Nanobody variants against a Rickettsiales decarboxylase-domain protein

A phenylalanine on one strand of the target lay against two loops of the starting nanobody, in a site that also took in a nearby helix and the beginning of the target chain. The target was an Orn/DAP/Arg decarboxylase 2 N-terminal domain-containing protein from a Rickettsiales bacterium, possibly just one domain of it. All structures and binding effects here were computed, and would need experiments to confirm them.

Target sequence: MNIYNYSTFEISNLEQINSLKKTFKNEKINVIHSFKSLIWQGPFYVKEINKKIDFTKINYIVETNNNLGLIISLIDMGIKKISISNSLDKNVEDKILSIAKKKDVEIYFTKKFKKKKLNFTYKGTQ

Starting nanobody (VHH): EVQLVESGGGVVQPGGSLRLSCVASRISIRLKTMAWYRQTPGNQRDWLATITNIATTDYADSVKGRFTVSRDNAKNTVYLQMNSLRPEDTALYYCRDESLDYWGQGTLVTVSS

This is the structural model for those sequences.
């Protein structure tokens, strides 16, 4: 199945992933770790989540917003699926393609995912 | 403007083989997920095969074991090798850039005795 057709949810932590697993027991889903969360959490936080993912149930995708240094760091940490915002300059594409092929990293486009929201009580009640 | 141009369709007898090509222009496919679809009259387009930027593939059950998708990034081209063709494989075959939602014009495959 095309990865863009799986039910897709934006997340920022493992607790949200675990809640989704309980809700969607019988289907494989996508979770996108938002760039907004990643930039303050850091790539080591994402690495620790990645170690705990059941990849038979979850496609864990990390949003990178075309940041080359971040993409390289995530690949080095074992992230297997990343998303980018748009097409890249050819020289940047060549570098990413080489590293992604070497490390078996799939590259997707964030805007193609149809993200759904879950109703979590932590979202704030202002 | 982005173009995907399919070719290689034609008339073939049951049990025969065809190789379809899809050449992209004005975009690079190197980081893209690409796919093949087919359509019969009065029906929606059916997904057949997908290939990622790292050449990981997936297939619909109806074609698994008979069809093989591949890519040649240097030629900016995606292929569909179709073996053991059956009359029910008769359709218009489309290439799609799944990342940008672009479609080709299609190439007709007719399998008949």
């Amino acid at each position: 199945m095309n990865i863009y057709n799986y039910s897709t949810f934006e997340i920022s932590n493992l607790e949200q992933i675990n809640s989704l697993k309980k809700t969607f027991k019988n289907e494989k889903i996508n979770v996108i770790h938002s760039f907004k969360s990643l930039i303050w959490q850091g790539p080591f936080y994402v690495k620790e989540i990645n170690k705990k993912i059941d990849f038979t149930k979850i496609n864990y995708i990390v949003e990178t917003n075309n940041n080359l240094g971040l993409i390289i760091s995530l690949i080095d940490m074992g992230i297997k699926k990343i998303s980018i915002s748009n097409s890249l300059d050819k020289n940047v594409e060549d570098k990413i393609l080489s590293i992604a092929k070497k490390k078996d990293v799939e590259i997707y486009f964030t805007k193609k995912f149809k993200k759904k929201k879950l109703n979590f009580t932590y979202k704030g009640t202002q | 403007e982005v173009q995907l141009v399919e070719s290689g369709g034609g008339v073939v007898q049951p049990g025969g083989s065809l190789r379809l090509s899809c050449v992209a222009s004005r975009i690079s496919i190197r980081l893209k997920t690409m796919a093949w679809y087919r359509q019969t009259p009065g029906n929606q387009r059916d997904w057949l095969a997908t290939i990622t930027n790292i050449a990981t593939t997936d297939y619909a059950d109806s074609v698994k074991g008979r069809f093989t998708v591949s890519r040649d990034n240097a030629k900016n081209t995606v292929y569909l090798q179709m073996n053991s063709l059956r009359p029910e494989d008769t359709a218009l075959y489309y290439c799609r850039d799944e990342s940008l939602d672009y479609w080709g014009q299609g190439t007709l495959v007719t399998v008949s005795s």

Residues were numbered sequentially along each chain, not by an antibody scheme. Each variant was made from the running best and compared with it.

1. The swap of leucine 31 to phenylalanine, in CDR1, seemed to hurt predicted binding. Leu31 had rested against the target's helix at Glu93 and Leu97, whereas the variant could not be placed reliably. Extra hydrophobic bulk alone was apparently not enough here, and the starting design remained the running best.

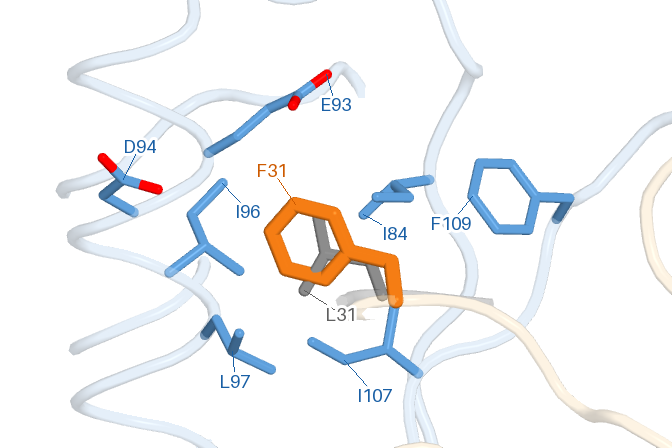
Leucine 31 to phenylalanine near the target's Glu93, Leu97 and Phe109, with the old side chain gray, the new one orange and target residues blue. Each close-up shows one of several predicted models, with close polar atoms joined by dashes; the text goes by what most predictions agree on, which may be fewer bonds.

2. What lysine 32 to histidine did, in the model, was boost binding. Both versions of this CDR1 residue touched the target's Phe109, and the binder's Asp101 now also reached the target's Lys112. A compact ring may have suited the aromatic neighbor better than a flexible, charged chain. His32 was carried forward.

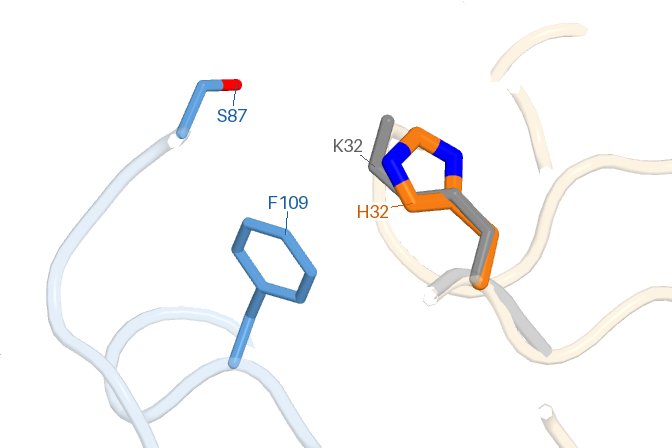
Lysine 32 to histidine beside the target's Ser87 and Phe109.

3. Tried serine 99 to leucine in CDR3; binding dropped sharply, per model. Ser99 had also lain against the target's Phe109, and with leucine no dependable complex emerged. Despite the aromatic neighbor, this spot may have preferred a small polar side chain to a greasy one.

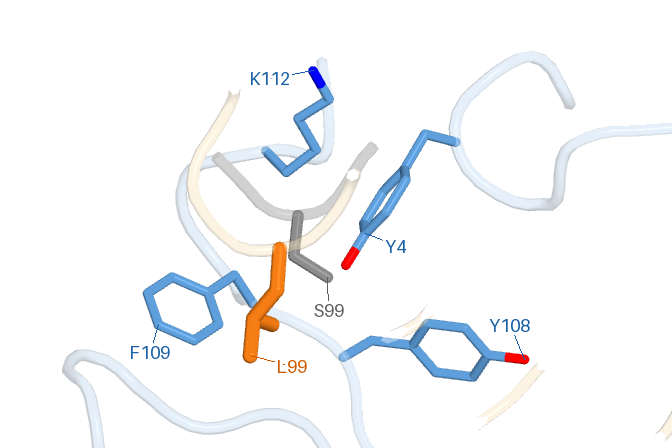
Serine 99 to leucine near the target's Tyr4, Phe109 and Lys112.

4. With isoleucine 54 to leucine applied in CDR2, predicted binding was greatly reduced. Ile54 had fitted against the target's Asp104, Val105 and Glu106, but the variant's position was uncertain. The two side chains differ only in where they branch, so the fit presumably depended on shape as well as hydrophobicity.

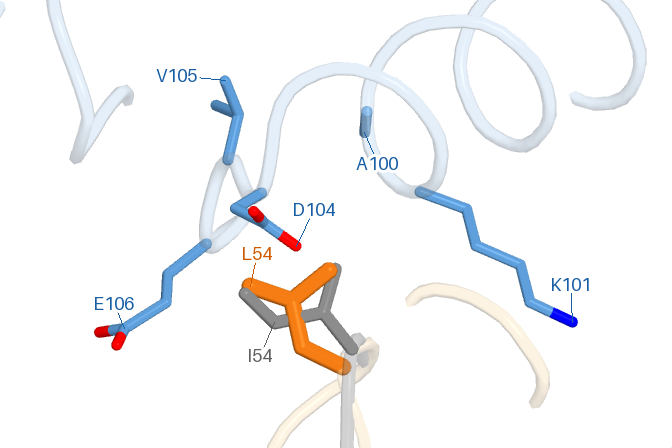
Isoleucine 54 to leucine beside the target's Asp104, Val105 and Glu106.

5. The next variant put arginine 30 to tyrosine in CDR1; predicted affinity decreased relative to the running best. Arg30 had formed salt bridges with the target's Glu93 and Asp94 while leaning on Leu97. Tyrosine kept only the Leu97 contact. Losing the charge pairing probably cost more than was saved by removing a positive charge near the target's Lys90.

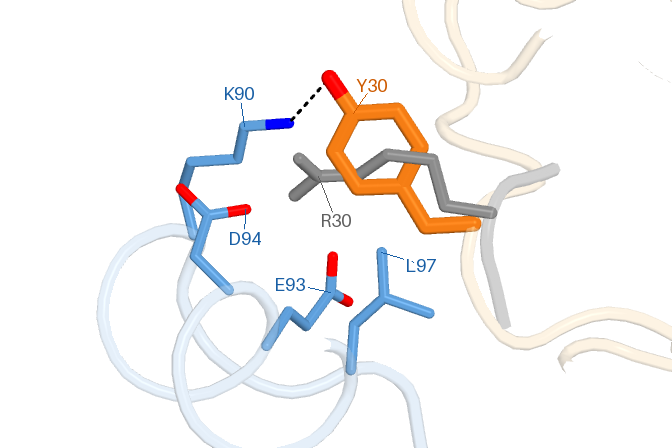
Arginine 30 to tyrosine near the target's Lys90, Glu93, Asp94 and Leu97.

6. The binder bearing leucine 31 to tyrosine outperformed the running best in the prediction. Tyr31 kept leucine's contacts with the target's Glu93 and Leu97, extended to Ile84, Leu88, Ile107 and Phe109, and hydrogen-bonded to the backbone of Leu88. The binder's Leu100 also came to rest on the target's Phe109. Since phenylalanine had not helped, the hydroxyl likely anchored the ring in this mostly hydrophobic space between helix and strands. Tyr31 joined His32 in the running best.

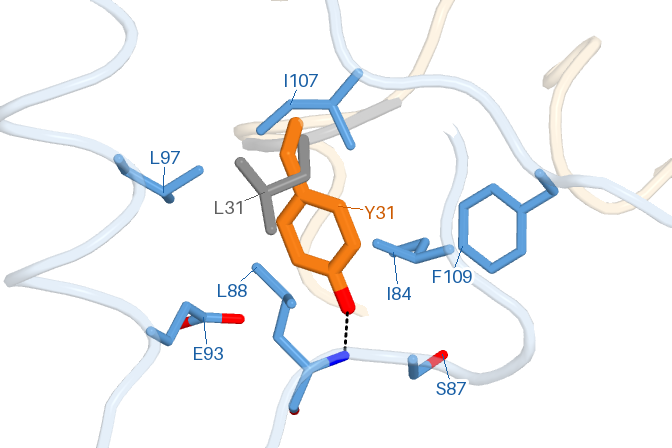
Leucine 31 to tyrosine among the target's Ile84, Leu88, Leu97, Ile107 and Phe109.

7. Together, arginine 30 to threonine, asparagine 53 to tyrosine, glutamate 98 to tyrosine and serine 99 to tyrosine seemed to hurt predicted binding badly. No trustworthy arrangement was found. In the running best, Arg30 had supplied salt bridges, and CDR2's Asn53 had hydrogen-bonded to the backbone of the target's Val105 and Ile107. CDR3's Glu98 had bonded to the target's Asn2 and, through a backbone hydrogen bond, to Lys112. The loss could not be assigned to any one swap.

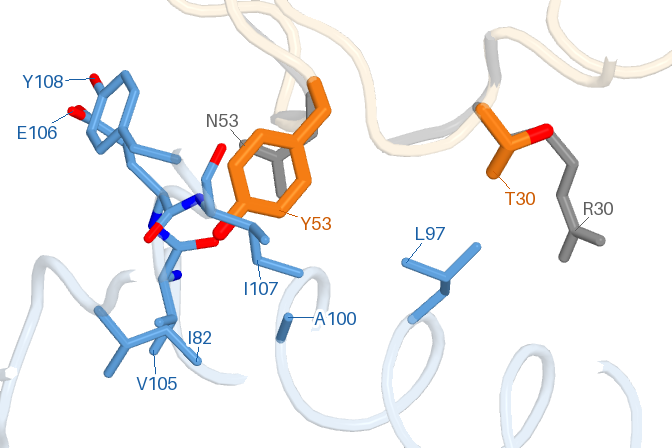
Asparagine 53 to tyrosine and arginine 30 to threonine, laid onto the earlier design's pose near the target's Leu97, Val105 and Ile107.

8. What serine 99 to lysine did was cut predicted binding steeply. Serine's contact with the target's Phe109 gave way to an unresolved complex. A long, positive side chain may have fitted poorly in a region that already held the target's Lys112.

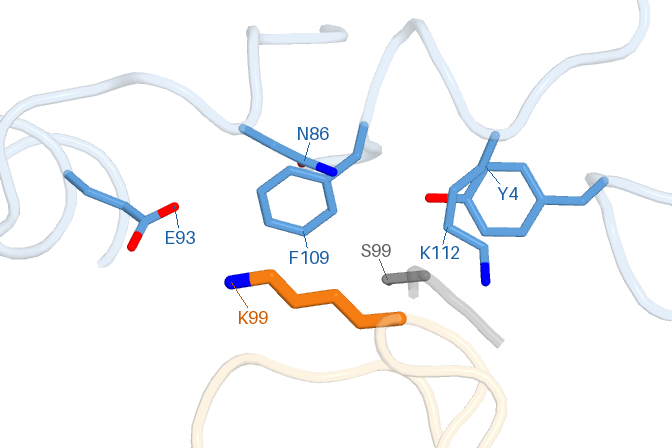
Serine 99 to lysine near the target's Tyr4, Phe109 and Lys112.

9. Tried aspartate 58 to glutamate in CDR2; binding held about steady, per model. Both acids hydrogen-bonded to the backbone of the target's Met1, and the longer glutamate also pressed against that residue. The added touch apparently counted for little, and the running best kept Asp58.

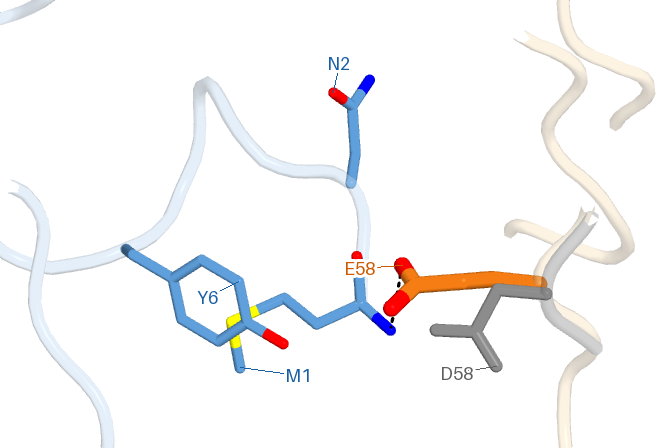
Aspartate 58 to glutamate near the target's Met1, Asn2 and Tyr6.

10. With tyrosine 31 to leucine, histidine 32 to leucine, alanine 55 to glycine and serine 99 to aspartate applied, binding was expected to be much weaker. The binder had no well-defined placement. Its Tyr31, His32 and Ser99 had all touched the target's Phe109, while Ala55 had made no lasting contact. Giving up the anchored tyrosine was a plausible cause, though the other swaps could not be judged separately.

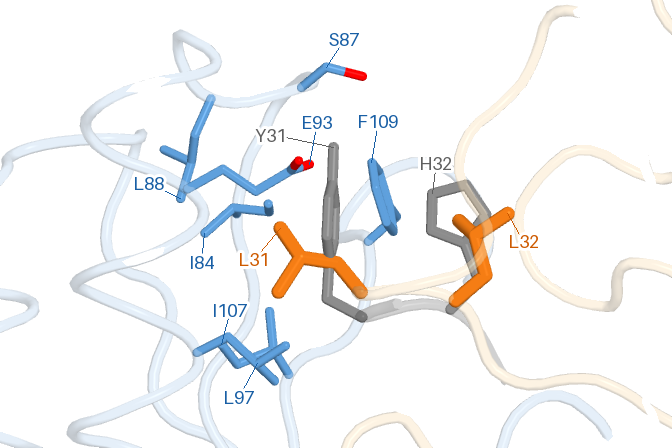
Tyrosine 31 to leucine and histidine 32 to leucine near the target's Leu88, Leu97 and Phe109.

11. This variant combined tyrosine 31 to methionine, threonine 50 to glutamine, asparagine 53 to lysine and leucine 100 to tryptophan; predicted affinity fell far below the running best. Its docking was unreliable. The side chains of the binder's Tyr31 and Asn53 had both been tied to the target backbone, Leu100 had rested on the target's Phe109, and Thr50 had only grazed Asn2. Disturbing both backbone attachments at once may have been too much.

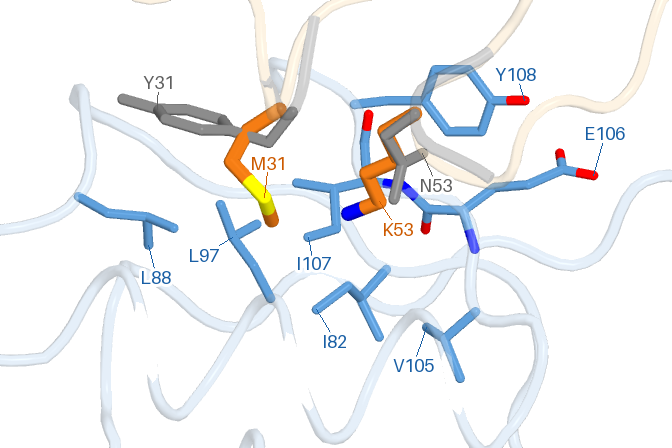
Tyrosine 31 to methionine and asparagine 53 to lysine, laid onto the earlier design's pose near the target's Leu88, Leu97, Val105 and Ile107.

12. The binder bearing threonine 52 to arginine, asparagine 53 to phenylalanine, serine 99 to aspartate and aspartate 101 to histidine underperformed the running best by a wide computed margin. No convincing complex formed. The binder's Thr52 and Asn53 had sat against the target's strand at Glu106, and its Asp101 had made a salt bridge with the target's Lys112. Crowding at the strand or loss of that charge pair could each have contributed.

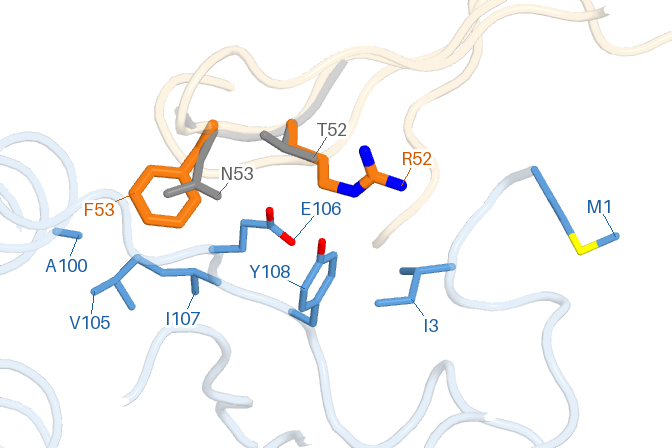
Asparagine 53 to phenylalanine and threonine 52 to arginine, laid onto the earlier design's pose near the target's Val105, Glu106 and Ile107.

13. The set of histidine 32 to methionine, asparagine 53 to tyrosine, glutamate 98 to tyrosine and serine 99 to tyrosine seemed very damaging to predicted binding. The binder's orientation was again unsettled. These were the same three tyrosines as in variant 7, now with Arg30 intact. Keeping that residue's salt bridges evidently could not rescue a design with bulky rings in place of polar contacts along the target's strand and N-terminus.

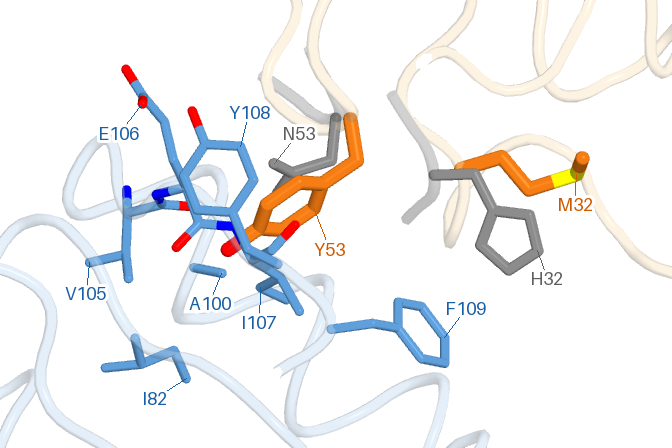
Asparagine 53 to tyrosine and histidine 32 to methionine, laid onto the earlier design's pose near the target's Val105, Ile107 and Phe109.

14. What tyrosine 31 to isoleucine, isoleucine 54 to threonine, threonine 56 to lysine and leucine 100 to phenylalanine did together was reduce predicted binding heavily. Ile31 still touched the target's Glu93, Leu97 and Phe109, but lost Ile84, Ile107 and both the packing and the hydrogen bond at Leu88. Thr54 no longer reached the target's Glu106, and the binder's Glu98 lost its backbone bond with Lys112. Phe100 stayed on the target's Phe109, and Lys56 gained a salt bridge with Glu106, which apparently could not offset the losses.

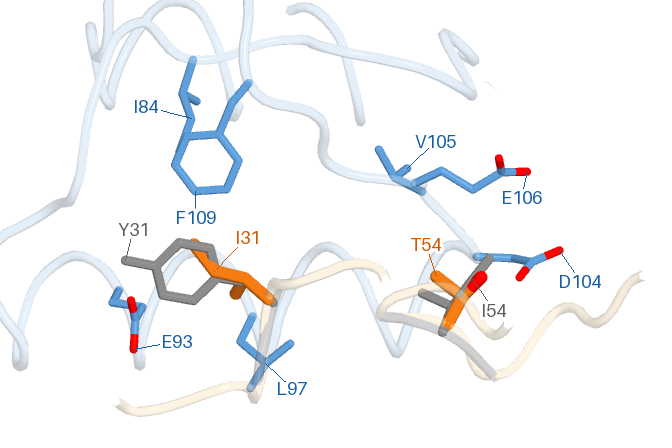
Tyrosine 31 to isoleucine and isoleucine 54 to threonine near the target's Glu93, Leu97, Asp104, Val105 and Phe109.

15. Tried tyrosine 31 to arginine; binding dropped severely, per model. The variant had no credible position on the target. Arginine can donate hydrogen bonds, but its charged tip probably suited the hydrophobic surroundings of the target's Ile84, Leu88 and Leu97 poorly, even with Glu93 close by.

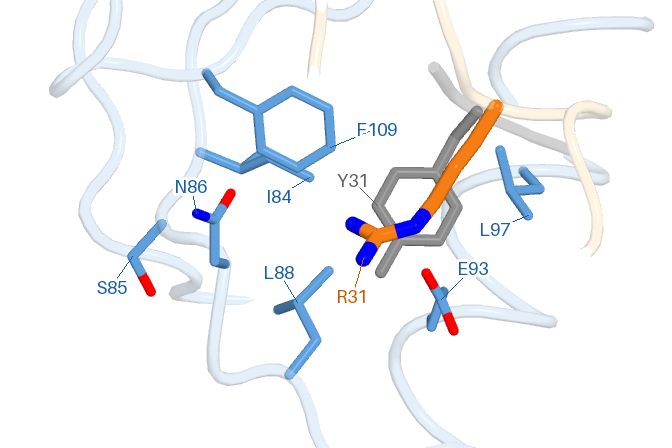
Tyrosine 31 to arginine among the target's Ile84, Leu88, Glu93, Leu97 and Phe109.

16. With histidine 32 to serine, threonine 52 to serine, glutamate 98 to tyrosine and leucine 100 to tyrosine applied, predicted binding was greatly reduced. The swaps altered the binder's His32 and Leu100 on the target's Phe109, Thr52 on Glu106, and Glu98 on Asn2 and Tyr4. No reliable structure resulted, so the contacts could not show which mattered most.

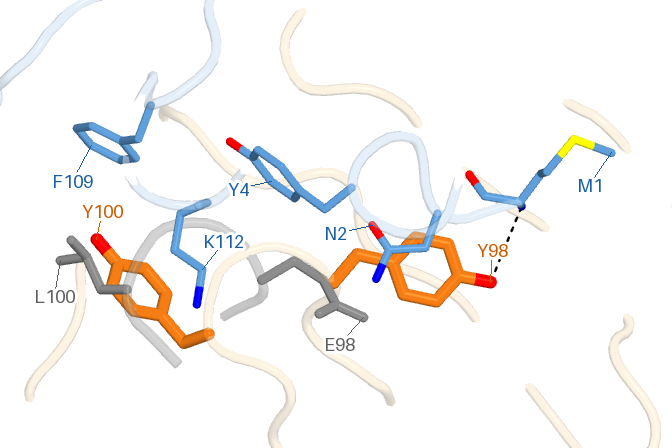
Glutamate 98 to tyrosine and leucine 100 to tyrosine near the target's Asn2, Tyr4, Phe109 and Lys112.

17. This variant carried tyrosine 31 to phenylalanine alone; predicted affinity decreased markedly relative to the running best. The ring still lay against the target's Leu88, Glu93, Leu97 and Ile107, and picked up Ile96. However, it lost the Leu88 hydrogen bond and its contacts with Ile84 and Phe109, and the binder's Leu100 also left Phe109. Only a hydroxyl had been removed, which supported the idea that this group held the ring in place.

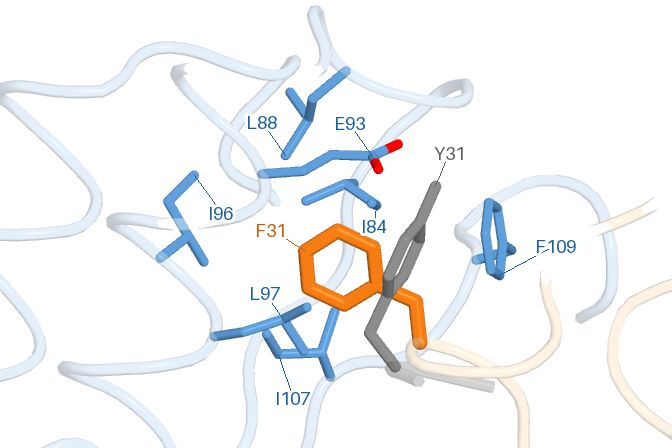
Tyrosine 31 to phenylalanine among the target's Leu88, Ile96, Leu97, Ile107 and Phe109.

18. The binder bearing tyrosine 31 to leucine, threonine 33 to serine, asparagine 53 to tyrosine and threonine 56 to arginine fell far short of the running best in the prediction. Its placement was doubtful. The binder's Thr33 had only brushed the target's Ile107 and Tyr108, and Thr56 had only brushed Glu106. Replacing the more deeply engaged Tyr31 and Asn53 seemed the likelier cause.

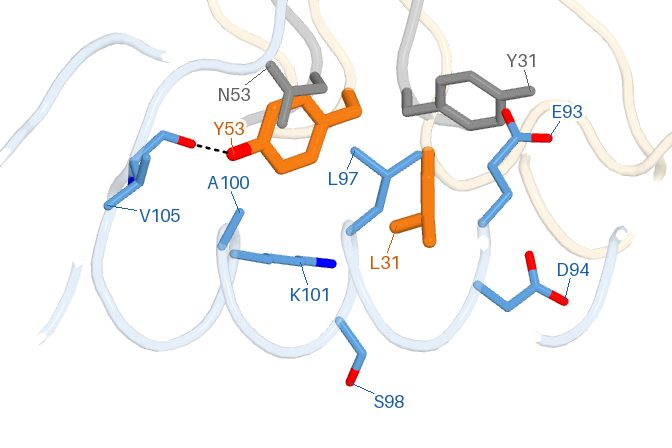
Tyrosine 31 to leucine and asparagine 53 to tyrosine, shown with the target's Glu93, Leu97 and Val105.

19. Together, threonine 33 to tyrosine, threonine 50 to serine, aspartate 58 to glutamate and serine 99 to aspartate seemed to help predicted binding greatly. Where threonine had hardly made contact, CDR1's Tyr33 lay against the target's Asn2, Ile3, Tyr4 and Tyr108 and hydrogen-bonded to the backbone of Ile3. Asp99 stayed on the target's Phe109 and added a hydrogen bond to Tyr4. Glu58 held the target's Met1 and bonded to Tyr6, Ser50 still just grazed Asn2, and the framework's Trp47 gained contact with Asn2. Meanwhile Tyr31 lost touch with the target's Ile84 and Ile107, and His32 with Phe109. A firmer grip on the target's N-terminus probably outweighed these losses, but no single swap could be credited: Glu58 alone had been neutral, and Asp99 had appeared in two poorly scoring combinations. All four were carried forward.

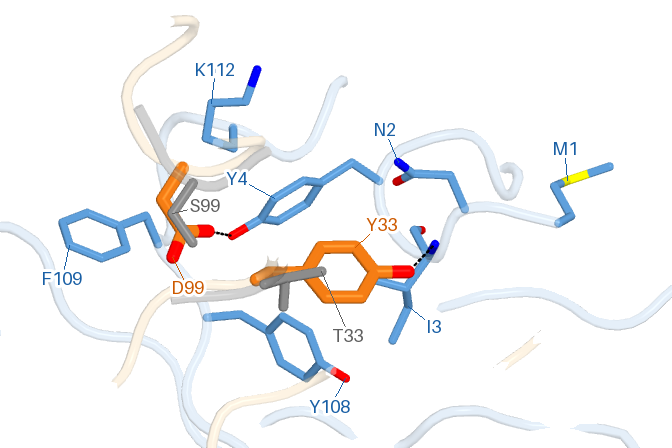
Threonine 33 to tyrosine and serine 99 to aspartate near the target's Asn2, Ile3, Tyr4, Tyr108 and Phe109.

Variant 19 was the best overall, with a confidently modelled interface and far better predicted binding than the start. It differed from the start by Tyr31, His32, Tyr33, Ser50, Glu58 and Asp99.

Final sequence: EVQLVESGGGVVQPGGSLRLSCVASRISIRYHYMAWYRQTPGNQRDWLASITNIATTEYADSVKGRFTVSRDNAKNTVYLQMNSLRPEDTALYYCRDEDLDYWGQGTLVTVSS

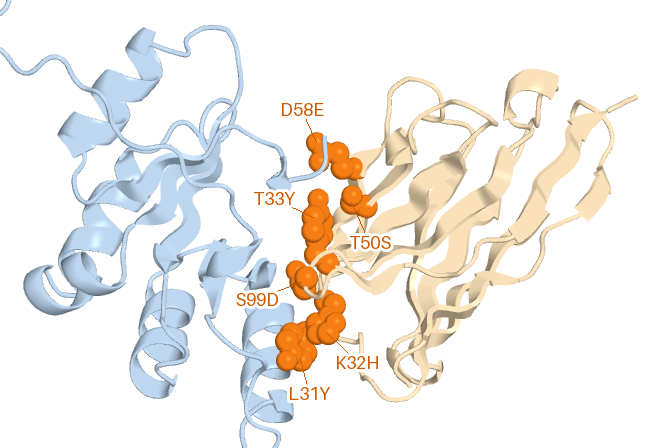
The whole final complex, with the target pale blue, the binder pale orange and the side chains that differ from the start as orange spheres.

Against the target's helix, the predictions favored a positive Arg30 to pair with Glu93 and Asp94, and a tyrosine at binder position 31, its ring on Leu97 and Phe109 and its hydroxyl on the Leu88 backbone. They preferred histidine to lysine at position 32. Along the target's Asp104 to Ile107, they favored the particular shape of Ile54 and the backbone hydrogen bonds of Asn53, although Asn53 was only ever replaced alongside other swaps. At the target's N-terminus, they favored, as a group, an aromatic hydrogen-bonding Tyr33 and the acidic Glu58, Glu98 and Asp99, with the binder's Asp101 pairing with the target's Lys112.

The predictions disfavored tyrosine at binder position 30, phenylalanine or arginine at 31, leucine at 54, and leucine or lysine at 99. Every combination that replaced Tyr31, Asn53 or Glu98 also fared badly. Overall, they favored keeping the established polar contacts and adding packing where it came with a hydrogen bond to the target's backbone.